A lone phenylalanine on the C-terminal helix marks this largely helical site on bS20, a small ribosomal subunit protein from Mycoplasma mobile. Around it lies a mix of aliphatic, polar and charged side chains.

The target sequence: MANIKSKEKRILTNEKARVRNAAMKSHVRLAIKKAKRAIEEKNENVEQLLKDAHKVINTSVSHGVFHRNNAARKSSRLDAYAFKIQNKTAN

The starting binder, a 122-residue nanobody: EVQLVESGGGLVQPGGSLRLSCAASGFTISSYWMSWVRQAPGKGLEWIGRIDTDGDTRYNPSLESLVTISRDNSKNTLYLQMNSLRAEDTATYYCARMNYTYTPRNPGMNYWGQGTTVTVSS

Modelled complex:
């Protein structure tokens, strides 16, 4: 049965989850941004940055931050972008 | 000399399945990101998907349920499995070796096969 301590613990647990989720969303955003910048500048690290971005996106699903379908779209759009810029004629 | 030769195209009925092959020579296929792309008559290139050096695949979301990319390193061959084919899947299918590791001496050069044609018609 919930009491004042149980309610206070649930509130603190929810806030910790909110902060963790926001941090993970920022990590995903940053990883994608770094990869896109490297693609546009044809940076030597494009391959590694793509792998890093996909890993961060996958981790966000495992932690429940992004839905699987949303994460899959982010990953696929990033790879499609890499192909487009590399070949200049792709979608 | 780097070469990519696609094969396995042809005429197939709607609802059918087809596996395309891309035989690679002059390089080790598992050392590069490899892509499949297609071009329908009168249309631009459409990216189908890719397999990276670790064997991880990513697909165009619109095609993900219809296609599977795999490779056989012992045969140095890339594959595209296509299922539930429709008339709109009629296209020339190409494999490509991608270069996302740019260097000052090699500013990024992709190698393409000449393609194999798939026609989906009754």
């Amino acid at each position: 049965m919930a009491n004042i301590k149980s309610k206070e613990k649930r509130i603190l647990t929810n806030e910790k989850a909110r902060v963790r989720n926001a941090a993970m969303k920022s990590h995903v955003r940053l990883a994608i941004k770094k990869a896109k910048r490297a693609i546009e500048e044809k940076n030597e690290n494009v391959e590694q940055l793509l792998k890093d971005a996909h890993k961060v996106i996958n981790t966000s699903v495992s932690h429940g931050v992004f839905h699987r379908n949303n994460a899959a779209r982010k990953s696929s759009r990033l790879d499609a972008y890499a192909f487009k810029i590399q070949n200049k004629t792709a979608n | 000399e780097v070469q990519l030769v696609e094969s396995g195209g042809g005429l197939v009925q709607p609802g059918g399945s087809l596996r395309l092959s891309c035989a690679a020579s002059g390089f080790t296929i598992s050392s590069y990101w490899m892509s499949w792309v297609r071009q329908a008559p009168g249309k631009g290139l459409e990216w189908i998907g890719r397999i990276d050096t670790d064997g991880d695949t990513r697909y165009n979301p619109s095609l993900e349920s219809l296609v599977t990319i795999s490779r056989d390193n012992s045969k140095n061959t890339l594959y595209l499995q296509m299922n539930s084919l429709r008339a709109e899947d009629t296209a020339t299918y190409y494999c490509a070796r991608m270069n996302y590791t740019y260097t000052p001496r090699n500013p990024g050069m992709n190698y393409w096969g000449q393609g194999t044609t798939v026609t989906v018609s009754s």

All structures and changes in binding described here were predicted, and none was measured. Numbering is sequential along each chain and follows no antibody scheme. Each trial was built on, and compared with, the best design so far, called the reference.

In the starting model, the binder's framework residues V37, W47 and W112 lay against target F83. Binder W33 covered target E47, L50 and K51, while binder R50 and D54 formed salt bridges with target D79 and K51, respectively.

Introduced into CDR3, Y100K gave a predicted affinity that was severely compromised. The tyrosine had rested against target V46, E47, L50, A82 and Q86, with hydrogen bonds to the backbones of E47 and F83. With lysine, the binder could not be placed reliably, probably because a flexible, charged chain was a poor replacement for a ring on this partly hydrophobic patch.

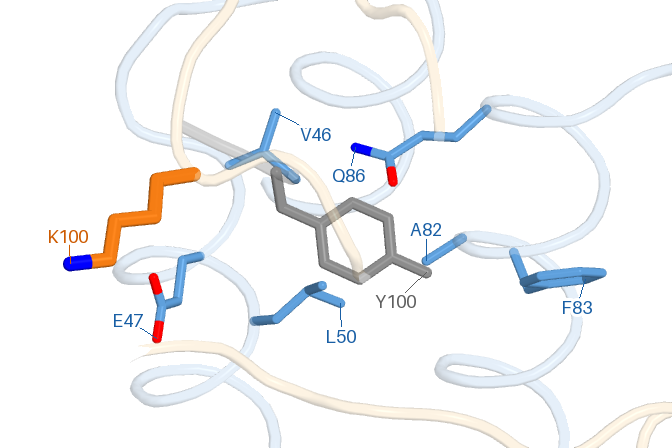
Y100K is shown with target V46, E47, L50, A82, F83 and Q86, the old side chain in gray, the new one in orange and the target residues in blue. Here and below, any dashes link polar atoms that lie close in one sampled model; only those that persist from model to model count as bonds in the text.

With M98L, Y100M and N110D together in CDR3, the modelled association deteriorated sharply. Binder M98 had touched target F83 and Q86, and binder N110 had hydrogen-bonded to target Q86 and N87. No credible binding mode remained. Losing the ring at position 100 was again a plausible cause, but the trial could not separate the three substitutions.

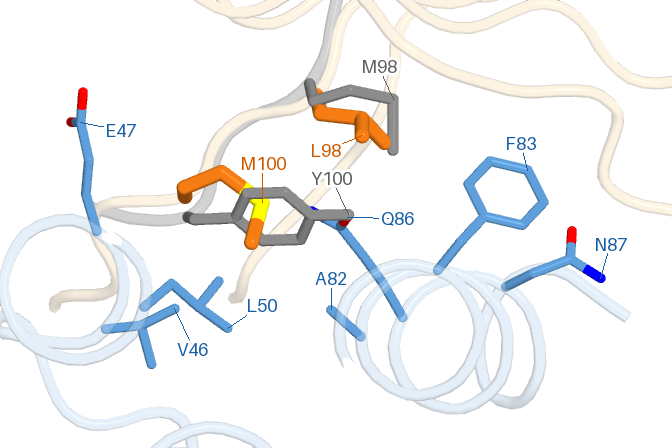
Y100M and M98L are shown with target V46, E47, L50, A82, F83, Q86 and N87.

R58T, in CDR2, was evaluated for its effect on predicted binding, and the call was favorable. Arginine had lain against target S75 and D79 without forming a salt bridge. Threonine stayed against D79 and added a hydrogen bond to it, suggesting that a short hydroxyl side chain was better placed for this carboxylate. This variant became the reference.

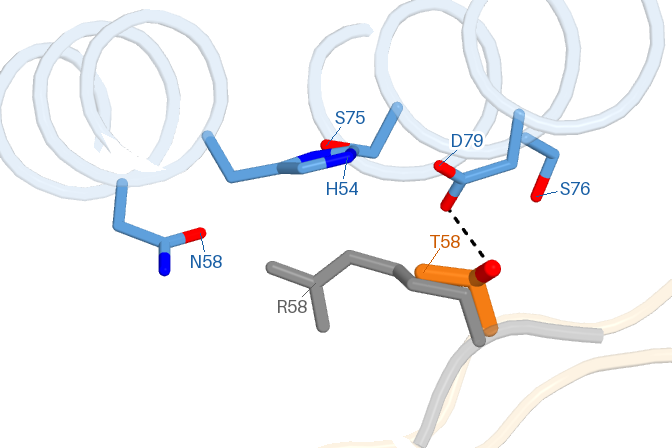
R58T is shown with target H54, N58, S75, S76 and D79.

Against the target, the M109G variant was predicted to perform far worse than the reference. This CDR3 methionine had made no lasting contact with the target, yet without it no dependable complex emerged. The contacts did not explain the result, though a change in loop shape was possible.

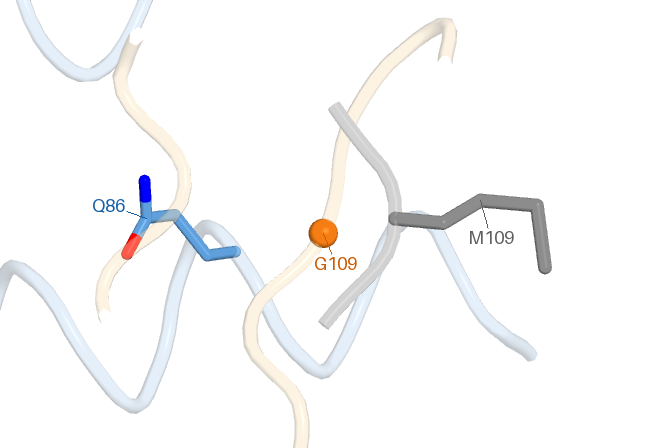
M109G is shown with target Q86.

Swapping in Y102D left a much weaker binder by prediction. The CDR3 tyrosine had leaned on target K42, N43 and V46 and hydrogen-bonded to Q86, whereas the aspartate variant found no convincing position on the target. A small carboxylate presumably could not cover the same surface, and target E44 and E47 may have repelled it.

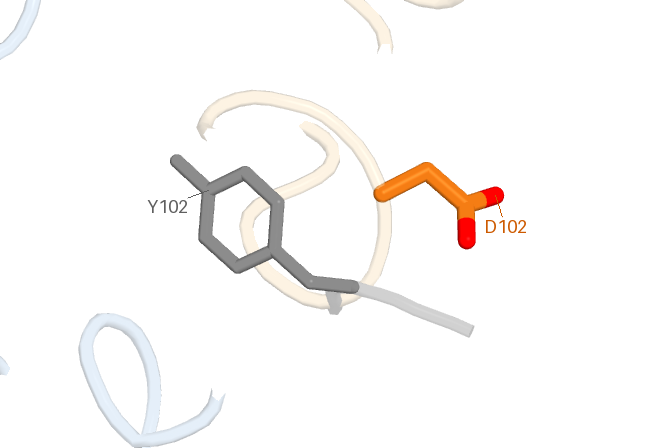
Y102D is shown with the old binder overlaid on the new pose.

What Y59T did in CDR2 was lower the computed affinity. Both residues bonded to target S76 through the backbone, so the direct contact offered no explanation. Elsewhere, binder P61 met target R73 and binder N110 lost its hydrogen bond to target Q86, hinting at a shift in how the binder sat.

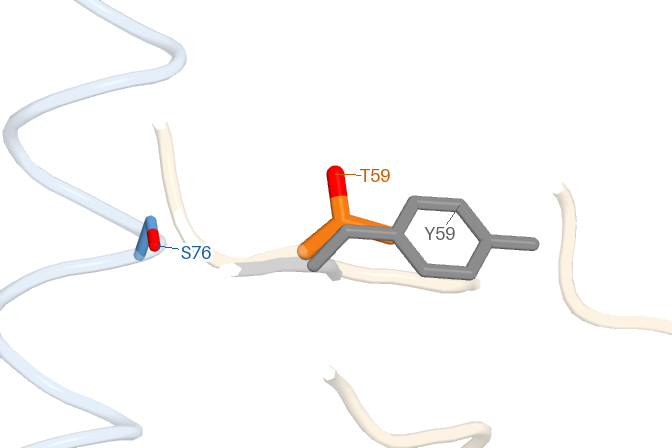
Y59T is shown with target S76.

Introduced together into CDR3, Y100F, P107T and M109G gave an improved predicted affinity. The phenylalanine kept contact with target V46, E47, L50 and Q86, though not A82. Binder T107 grazed target K42, and the backbone of G109 hydrogen-bonded to target Q86, where neither predecessor had held a stable contact. Binder S35 and A96 also reached target F83 and binder M98 reached target A82, while binder N110 gave up its bond to Q86.

The loop may have settled more closely around target F83, but no single substitution could take the credit. M109G had fared very badly alone, so its effect appeared to depend on its neighbors. All three joined R58T in the reference.

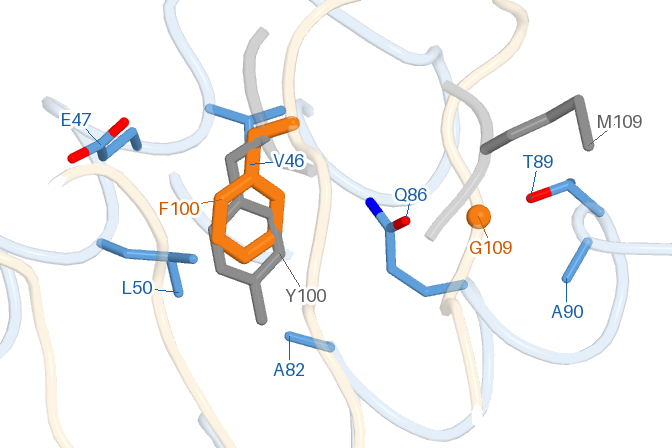
Y100F and M109G are shown with target V46, E47, L50, A82, Q86, T89 and A90.

With T107Y, the modelled association seemed to deteriorate. Threonine had only brushed target K42, while tyrosine lay against it and formed a hydrogen bond. However, binder Y102 lost target V46, and binder N110 moved its packing from target Q86 to N87. The larger residue may have gained its contact at its neighbors' expense.

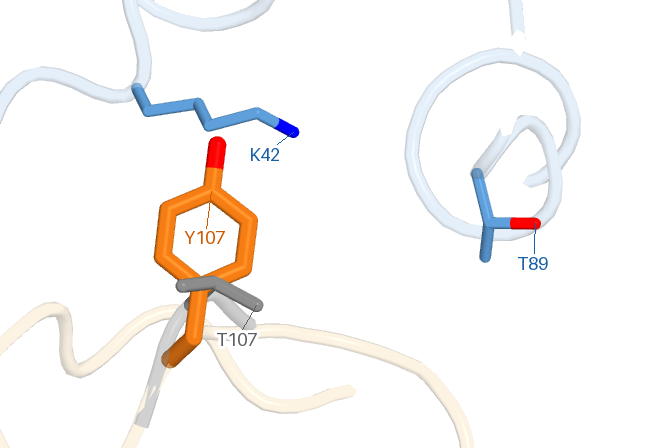
T107Y is shown with target K42 and T89.

Y102Q was evaluated next, and the prediction was unfavorable. Glutamine still touched target K42 but lacked the tyrosine's contact with V46 and its hydrogen bond to Q86. New contacts elsewhere, including binder T101 with target E44, apparently did not compensate. Together with Y102D, this suggested that the position needed tyrosine's reach and broad ring.

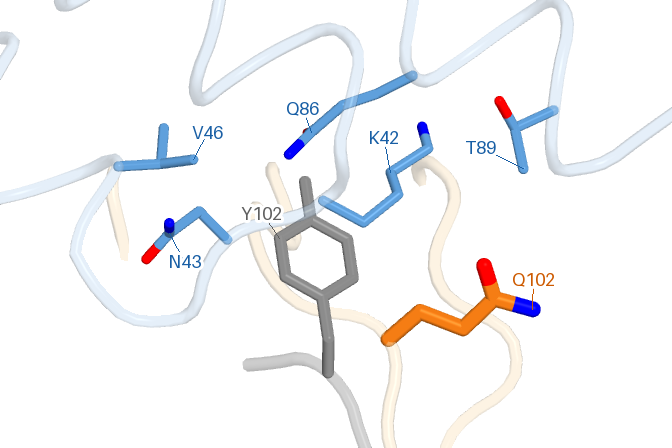
Y102Q is shown with target K42, N43, V46, Q86 and T89.

The T58A variant performed worse than the reference in the predictions. By this stage, the threonine lay against target S75, S76 and D79 and hydrogen-bonded to D79. Alanine scarcely reached D79. Since both arginine and alanine ranked below threonine, its advantage probably came from the hydroxyl and a close fit, beyond simply being small.

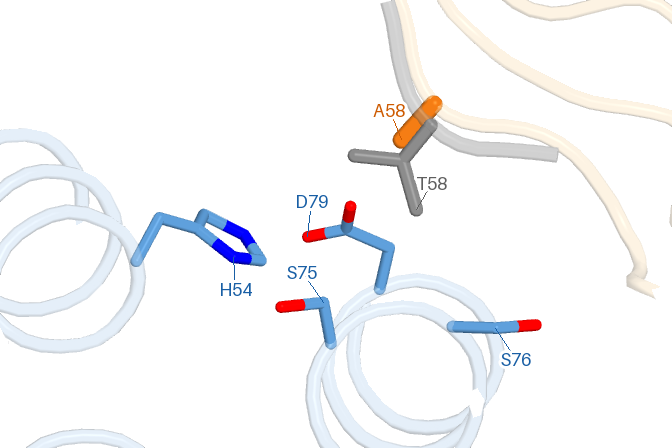
T58A is shown with target H54, S75, S76 and D79.

Swapping in T107H produced a binder expected to be weaker. Histidine made only glancing contact with target K42 and T89. A salt bridge appeared between binder E64 and target R68, but binder T58 lost target S76 and binder Y102 lost target V46. That second loss had also accompanied T107Y, suggesting that a ring at 107 disturbed the loop.

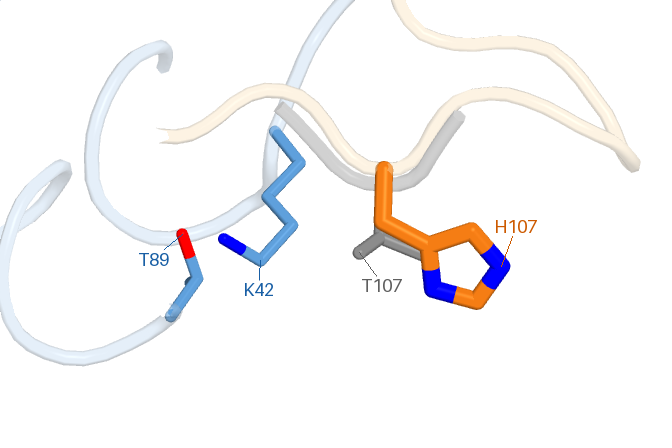
T107H is shown with target K42 and T89.

The effect of G109E was to lower the predicted affinity. The glycine's backbone bond to target Q86 disappeared, and glutamate made no persistent contact in its place. Binder N110 regained a bond to Q86 but lost both its packing and its hydrogen bond with target F83. In this version of CDR3, glycine may have permitted a conformation that glutamate could not adopt.

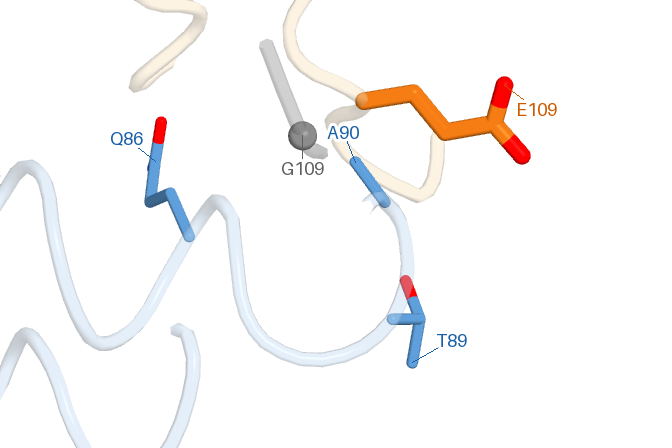
G109E is shown with target Q86, T89 and A90.

Introduced into CDR2, T53H compromised the computed affinity. Threonine had hydrogen-bonded to target K51, and histidine both bonded to and lay against E47 and K51. Meanwhile, binder W33 lost target K51, binder W47 lost target S76, and binder N99 lost its backbone bond to target Q86. The bulkier side chain plausibly displaced contacts worth more than those it added.

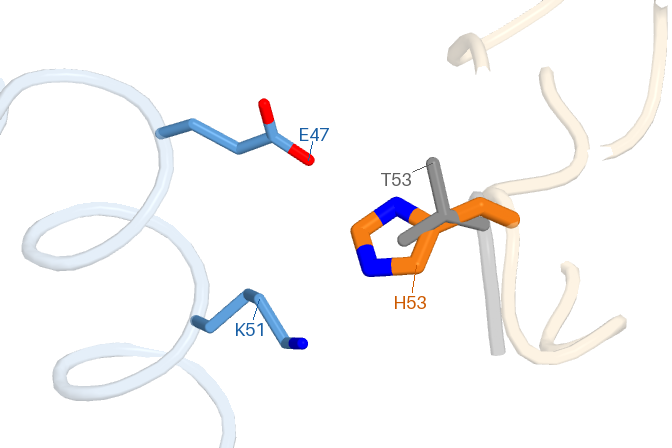
T53H is shown with target E47 and K51.

With N99D in CDR3, the modelled association seemed to improve. Aspartate made the same backbone hydrogen bond to target Q86 as asparagine had, so the contacts did not account for the gain. An added negative charge may have suited a target rich in lysine and arginine. The substitution was carried into the reference.

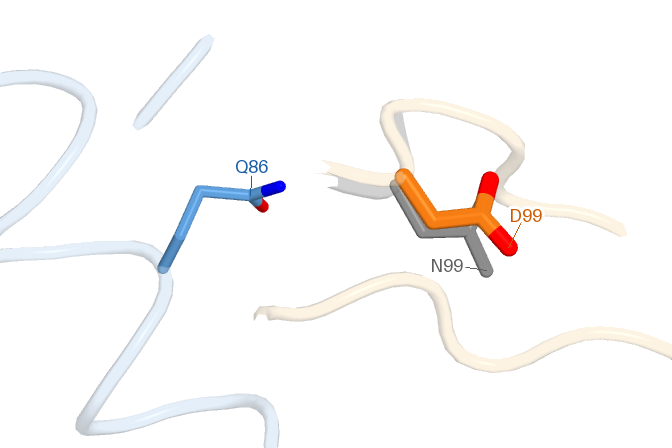
N99D is shown with target Q86.

The best design overall carried R58T, N99D, Y100F, P107T and M109G. It was predicted to bind far better than the start, with moderate confidence in the modelled interface.

Its sequence: EVQLVESGGGLVQPGGSLRLSCAASGFTISSYWMSWVRQAPGKGLEWIGRIDTDGDTTYNPSLESLVTISRDNSKNTLYLQMNSLRAEDTATYYCARMDFTYTPRNTGGNYWGQGTTVTVSS

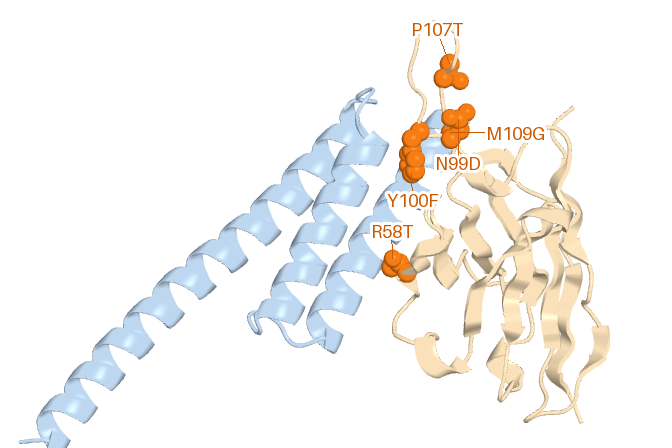
The whole final complex is shown with the target in pale blue, the binder in pale orange and the side chains that differ from the start as orange spheres.

The predictions favored a binder that surrounded target F83 with mostly nonpolar side chains, here V37, W47, A96, M98 and W112, and held target Q86 through binder Y102 and the backbone at position 99. Binder W33 and the salt bridges from R50 and D54 were present in both the starting and best designs, although these positions were never varied. Among those that were, the preference was for an aromatic ring at 100 against target V46, E47 and L50, tyrosine at 102 beside target K42 and V46, threonine at 58 for target D79, threonine at 53 for target K51, and aspartate at 99. Threonine at 107 and glycine at 109 were favored only as a set with F100.

The predictions argued against lysine at 100, aspartate or glutamine at 102, rings at 53 or 107 in place of threonine, alanine at 58, threonine at 59 and glutamate at 109. Extra local contacts were not favored when they came with losses elsewhere in the interface.